Student: This nanobody covers a face of the cold shock-like protein CspD from Alcanivoracaceae, where strands expose aromatic side chains between charged loops.

The target sequence is: MATGTVKWFNNAKGYGFVRPDEGGDDLFVHYSYIQEKGYKTLYTGQSVEYELLEASKGYHAVNLKPGAVPTTRRHRTGRRREREKSALST

The starting binder is: EVQLVESGGGLVQPGGSLTLSCAASGSISGEHVSAWYRQAPGKKRELVAAILSDGDPEYADSVKGRFTISRDNAKNSVYLQMNSLRAEDTAVYYCAVFILRDPLNDHWGQGTLVTVSS

Predicted structure:
Amino acid sequence: MATGTVKWFNNAKGYGFVRPDEGGDDLFVHYSYIQEKGYKTLYTGQSVEYELLEASKGYHAVNLKPGAVPTTRRHRTGRRREREKSALST
Amino acid sequence: EVQLVESGGGLVQPGGSLTLSCAASGSISGEHVSAWYRQAPGKKRELVAAILSDGDPEYADSVKGRFTISRDNAKNSVYLQMNSLRAEDTAVYYCAVFILRDPLNDHWGQGTLVTVSS
Repeated sequence: MATGTVKWFNNAKGYGFVRPDEGGDDLFVHYSYIQEKGYKTLYTGQSVEYELLEASKGYHAVNLKPGAVPTTRRHRTGRRREREKSALST
Repeated sequence: EVQLVESGGGLVQPGGSLTLSCAASGSISGEHVSAWYRQAPGKKRELVAAILSDGDPEYADSVKGRFTISRDNAKNSVYLQMNSLRAEDTAVYYCAVFILRDPLNDHWGQGTLVTVSS
């Protein structure tokens, strides 16, 4: 088993990519690879365990076990939502 | 079998722009994801951008706002518009296709070199 971090996952279409923690190519993930009951989705920054599979010419993260859902400490007050604005461009 | 051919690579100055193309040898059946990866010297391939066959794009944080992925289904082609290029964007760029109903049957091009140097 290997570990990685979710780069992003498109919930509507059921695919995404994982960055291996130990290094290696970024890995394709299909929702059918996820070993979780119910709502099969992943979140940016979520830790995962997986099997590295060499497909035709690329690598996939199969038999994927999601870790804890990343916790954002953003309260609903909105104060933390006003992150730095890109005020220096144009 | 679908073959992918990248083109448009070259030498460009920092801050410059370049458009990469990925032409497929024919139509790709079914819903699929087209992706651009890049491999910098001494590194592994990293995902840069991906787009569904119906035009739903996603980007790596390192290129968001500077790169734009697009597709032209009539030409069986996918493009990567690269703006505000930096030295760290220097890499061989690869086009890949993942077929969603058969995801282990991925296709890859041979790569096109982009060098960002003054």

How do they meet?

Tutor: All structures and outcomes here are computed, not measured, and real binding may differ. Numbering runs sequentially along each chain. The binder's CDR2 sits by target W8, K13 and Y15, its framework meets target D25 and D26, and its CDR3 reaches from target F28 and H30 to the loop around S56.

Student: The first mutant has L to D at position 52, F to I at 98 and D to V at 106. The leucine touches target K13 and Y15, the phenylalanine target F17, F28 and H60, and the aspartate the target backbone at S56 and G58. Does this damage binding?

Tutor: It does; predicted binding suffers, so the start remains our baseline, the best design so far. Binder D52 pairs with target K13, but I98 keeps only target F28, and V106 trades its hydrogen bonds for contact with target H60. Either loss could contribute.

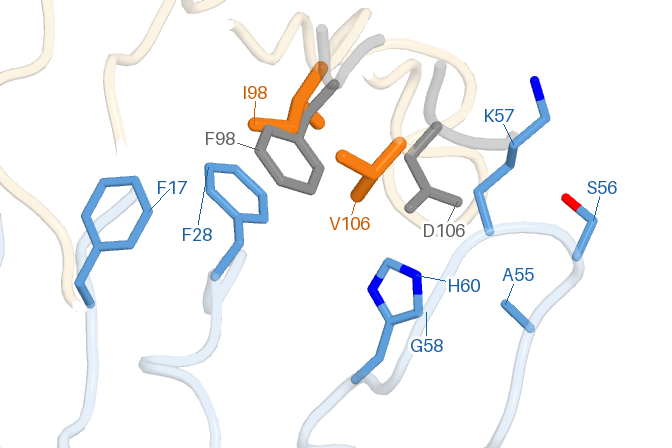
D to V at position 106 and F to I at 98 near target F17, F28, S56 and H60, with old side chains gray, new ones orange and target residues blue. These views use one predicted model apiece and draw its polar contacts as dashes; the description keeps to bonds found in a majority of the models.

Student: What is the impact of D to F at position 106 alone, replacing that backbone-bonding aspartate?

Tutor: Predicted binding strength decreases. The ring rests against target A55, which apparently cannot make up for the lost hydrogen bonds.

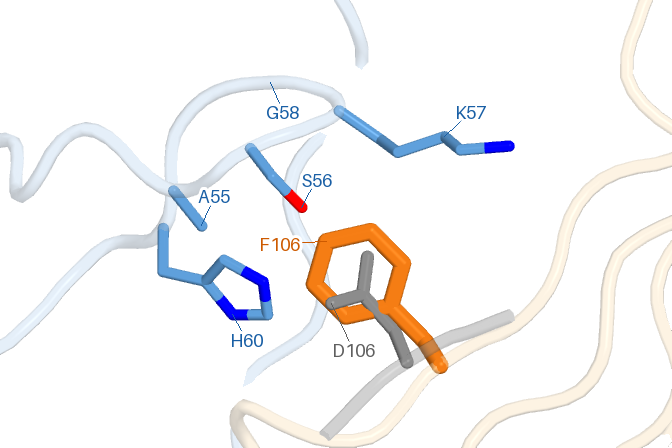
D to F at position 106, beside target A55 through G58.

Student: Binder E58 lies against target W8. Does E to D at position 58 gain or lose affinity?

Tutor: It loses predicted affinity, despite keeping W8 and adding polar contacts with target N10, K13 and Y15. Elsewhere, binder E46, L47 and A50 lose contacts, so the shorter side chain may pull the interface out of register.

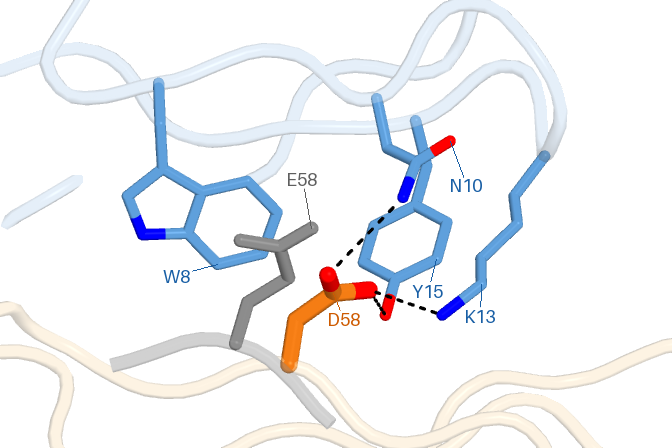
E to D at position 58, among target W8, N10, K13 and Y15.

Student: Take E to T at position 58, beside target W8, with L to I at 100, whose backbone bonds to target H30. Is binding harmed?

Tutor: Yes, it is expected to suffer. Threonine still touches W8, while isoleucine contacts H30 without the hydrogen bond. Branching near the backbone may disturb CDR3, though the replacements aren't separated.

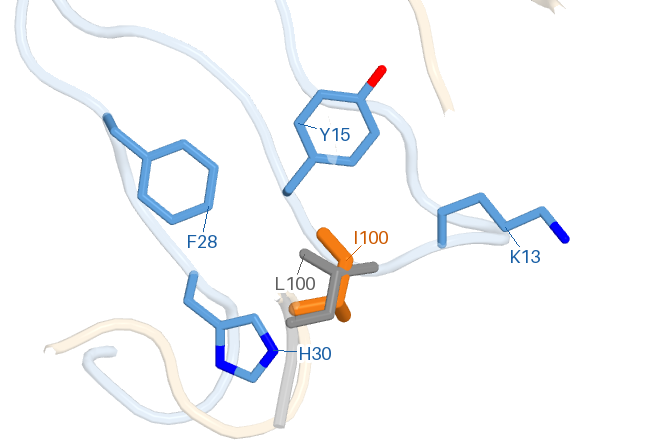
L to I at position 100, near target F28 and H30.

Student: Binder L52 touches target K13 and Y15, and binder D56 bonds to target N10. What do L to I at position 52 and D to S at 56 do?

Tutor: Computed binding strength is about the same, and the baseline stays. Isoleucine preserves both contacts, while serine only grazes target Y15, suggesting that this N10 bond is dispensable.

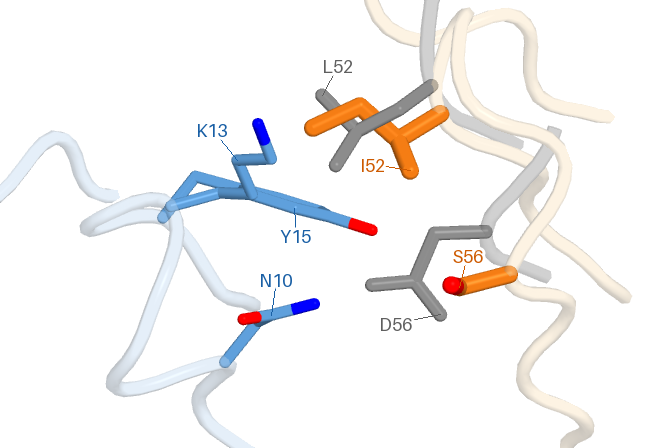
L to I at position 52 and D to S at 56, with target N10, K13 and Y15.

Student: What happens to affinity with D to T at position 54, D to S at 56 and L to R at 100? The originals bond to target K13, N10 and H30, respectively.

Tutor: Predicted affinity drops sharply. The K13 salt bridge and both hydrogen bonds go, although arginine touches H30 and bonds to the K13 backbone. Removing two acids and adding a positive charge near a lysine is probably unfavorable.

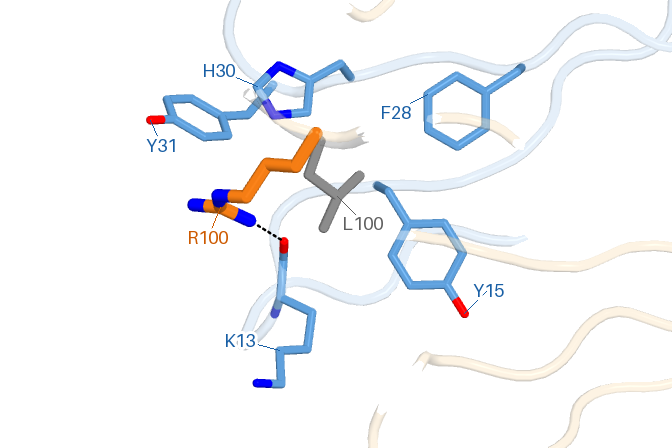
L to R at position 100, near target K13, Y15 and H30.

Student: Do L to D at position 100, P to Q at 103 and D to N at 106 hurt? The leucine meets target H30, the proline target H30 and Y33, and the aspartate the target's S56 loop.

Tutor: They do; modelled binding suffers greatly. The binder cannot be placed reliably, so there are no contacts to explain why.

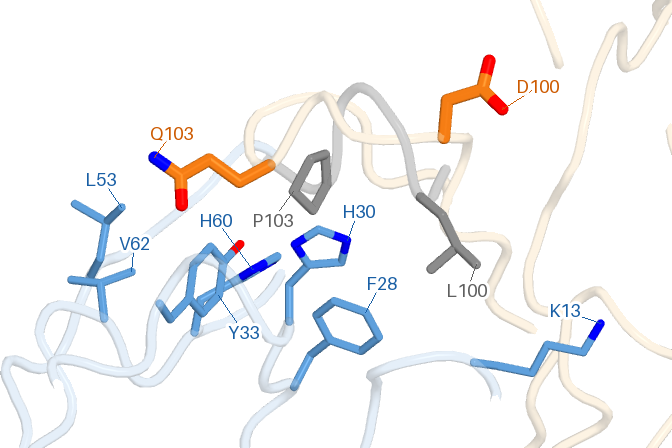
L to D at position 100 and P to Q at 103, overlaid on the baseline pose near target F28, H30 and Y33.

Student: How does L to R at position 52, over target K13 and Y15, affect binding strength?

Tutor: It is predicted to decrease. Arginine still touches K13 and bonds to its backbone, but leaves Y15. That ring probably prefers a hydrophobic neighbor.

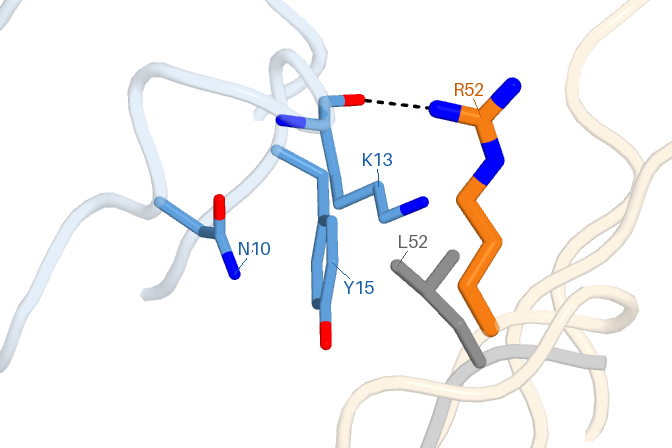
L to R at position 52, with target N10, K13 and Y15.

Student: Binder V33 in CDR1 shares target Y15 with binder L52. Do V to M at position 33 and L to Q at 52 raise or lower affinity?

Tutor: They lower computed affinity. Both touch Y15, and methionine reaches target F28, but glutamine loses target K13 and binder E46 loses its salt bridge to target R19. Those losses may outweigh the gain.

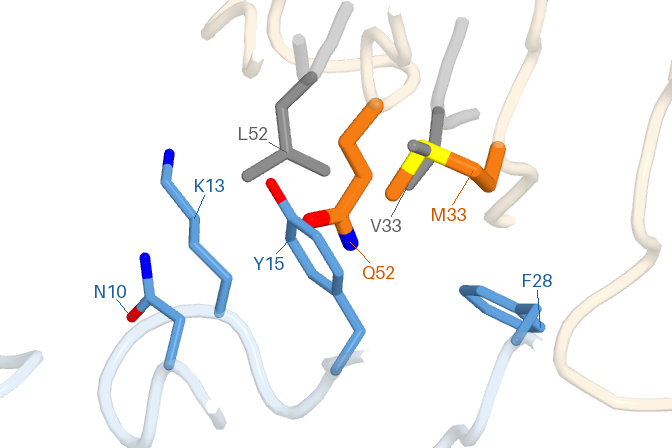
L to Q at position 52 and V to M at 33, near target K13, Y15 and F28.

Student: Binder A50 sits against target W8 and F17. Does A to I at position 50 damage binding?

Tutor: It does, in the prediction. The same partners remain, so the contacts don't explain it; perhaps the space suits a small side chain.

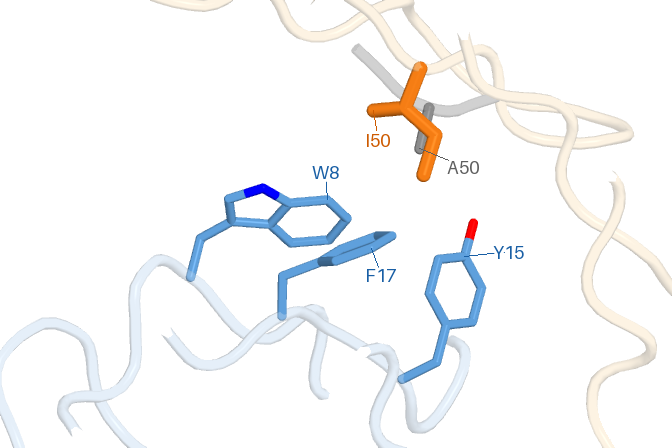
A to I at position 50, with target W8, Y15 and F17.

Student: What is the impact of L to F at position 52, F to M at 98 and I to P at 99? The leucine covers target K13 and Y15, the phenylalanine target F17, F28 and H60, and the isoleucine has no stable partner.

Tutor: Predicted binding strength increases, and this mutant becomes the baseline. Binder F52 keeps both partners, M98 keeps only target F28, and P99 still has none. Binder D56 gains a salt bridge to target K13, and binder L104 reaches target A55. Aromatic packing at 52 or a stiffer CDR3 might help, but no single replacement can be credited.

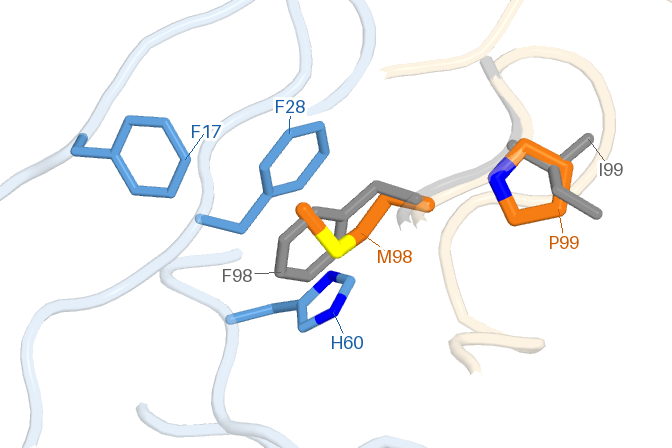
F to M at position 98 and I to P at 99, near target F17, F28 and H60.

Student: Binder E58 now meets target W8 and N10, while binder L104 lies against target L53, A55 and H60 and bonds through its backbone to target S56. Do E to D at position 58 and L to G at 104 gain or lose affinity?

Tutor: They lose a great deal of predicted affinity. Aspartate keeps both partners, but glycine hardly reaches the target. Losing leucine's bulk probably leaves a hydrophobic patch uncovered and loosens CDR3.

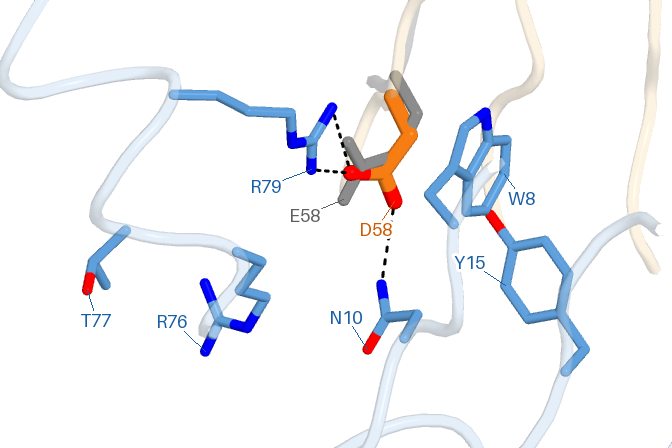
E to D at position 58, near target W8, N10 and Y15.

Student: Does E to M at position 58, at that same site by target W8 and N10, impair binding?

Tutor: Yes, modelled binding suffers. Methionine touches W8 but loses the N10 bond, and binder L47 and A50 slip off W8. Since aspartate also falls short, both glutamate's length and its charge may matter.

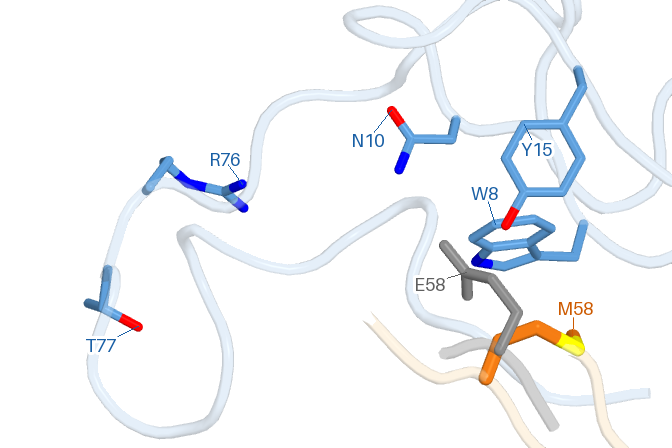
E to M at position 58, near target W8, N10 and Y15.

Student: What about L to G at position 104 with D to S at 106? The leucine covers target L53, A55 and H60, and the aspartate bonds to the target backbone from S56 to G58.

Tutor: Expected binding strength decreases. Both new residues only brush the target, and binder R45 and W108 lose contacts with the same loop, suggesting a looser hold on that edge.

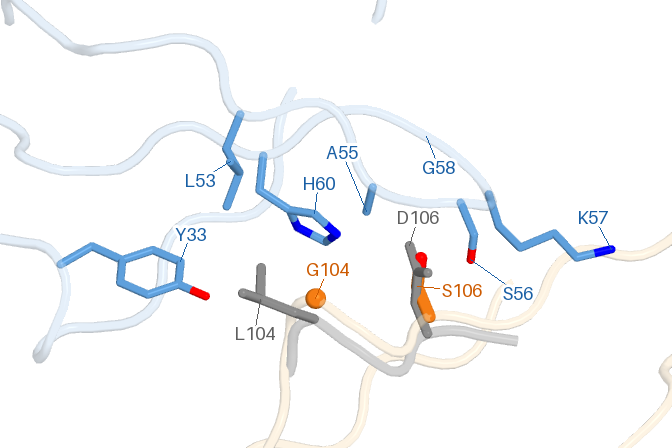
L to G at position 104 and D to S at 106, beside target L53, A55 through G58, and H60.

Student: Which way does affinity go with L to F at position 100, which touches target H30, and L to N at 104, on the target's L53 patch?

Tutor: It is predicted to fall. Phenylalanine adds target K13, Y15 and F28, but asparagine only skims target L53 and A55. More contact at 100 seemingly cannot offset the lost leucine at 104, though the ring could carry its own cost.

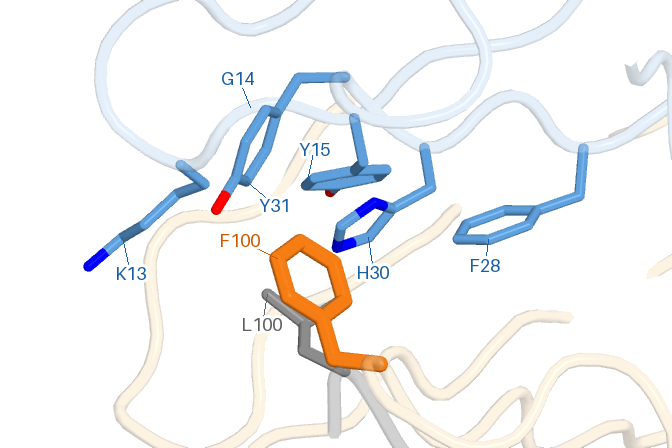
L to F at position 100, among target K13, Y15, F28 and H30.

Student: Binder E31 pairs with target K13 in the starting design but has no lasting contact in this baseline. Does E to P at position 31 damage binding?

Tutor: It doesn't; predicted binding improves, and the replacement joins the baseline. Proline has no lasting contact either, so contacts offer no explanation. It may steady CDR1.

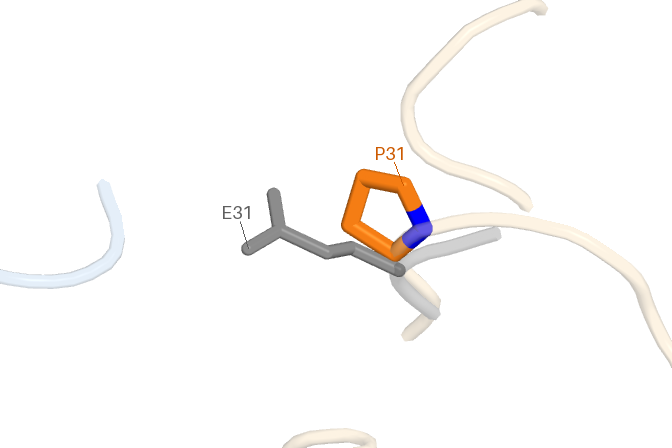
E to P at position 31, with no target residue close enough to draw.

Student: Binder M98 touches target F28, and binder N105 grazes target S56. What is the effect of M to Y at position 98 and N to S at 105?

Tutor: Computed binding strength increases, and both carry forward. Tyrosine meets target F17, F28 and H60, while serine has no stable partner. Renewed aromatic packing is a plausible reason, although it isn't isolated.

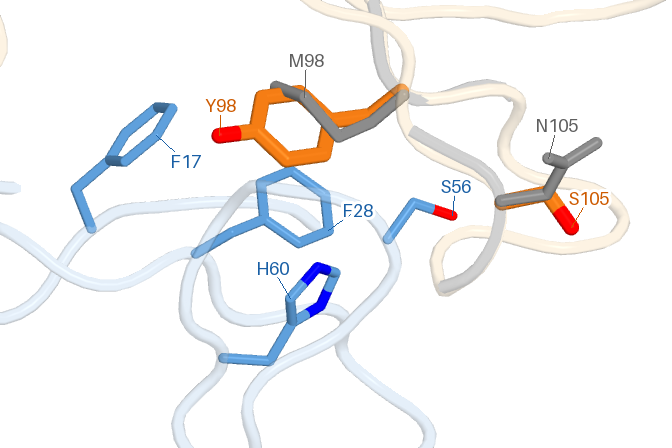
M to Y at position 98 and N to S at 105, with target F17, F28, S56 and H60.

Student: Do A to L at position 35, L to H at 100 and D to L at 106 gain or lose affinity? The alanine brushes target F17, the leucine touches target H30, and the aspartate bonds to target S56 and G58.

Tutor: Predicted affinity falls steeply. Binder L35 presses on target F17 as binder A50 and Y98 lose it, suggesting crowding. Histidine bonds with target K13 and H30, but binder L106 exchanges its hydrogen bonds for contact with target K57.

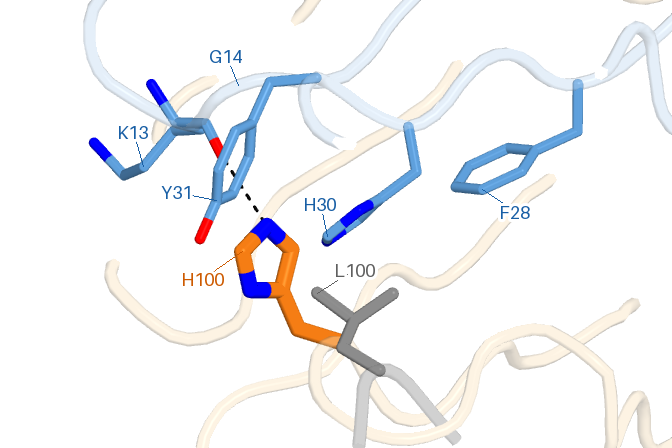
L to H at position 100, near target K13, F28 and H30.

Student: Which design ranks highest overall?

Tutor: The one with E to P at position 31, L to F at 52, F to Y at 98, I to P at 99 and N to S at 105. It is predicted to bind far better than the start, with a confidently modelled interface.

Its sequence is: EVQLVESGGGLVQPGGSLTLSCAASGSISGPHVSAWYRQAPGKKRELVAAIFSDGDPEYADSVKGRFTISRDNAKNSVYLQMNSLRAEDTAVYYCAVYPLRDPLSDHWGQGTLVTVSS

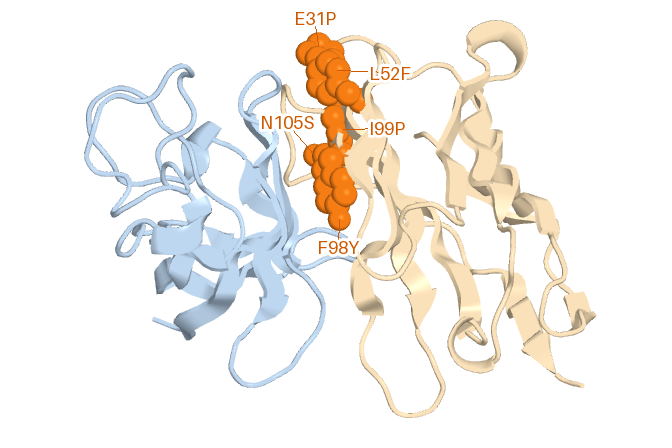
The whole final complex, with the target pale blue, the binder pale orange and side chains that differ from the start as orange spheres.

Student: So what does this target want from a binder?

Tutor: The predictions favor hydrophobic cover for its exposed rings: a nonpolar residue at binder position 52 over target Y15, a small one at 50 by target W8 and F17, and probably an aromatic at 98 and leucine at 104, both by target H60.

Around that core, they favor glutamate at binder position 58, aspartate at 106 for the target's loop backbone, and probably an acid at 54 facing target K13. Binder framework residues 44 to 47 hold the region around target D25 and D26, though no mutant tests them. Prolines at 31 and 99 fit without steady target contact.

The predictions discourage arginine near target K13, extra bulk at 50 and perhaps 35, tiny or polar residues at 104, and hydrophobic ones at 106.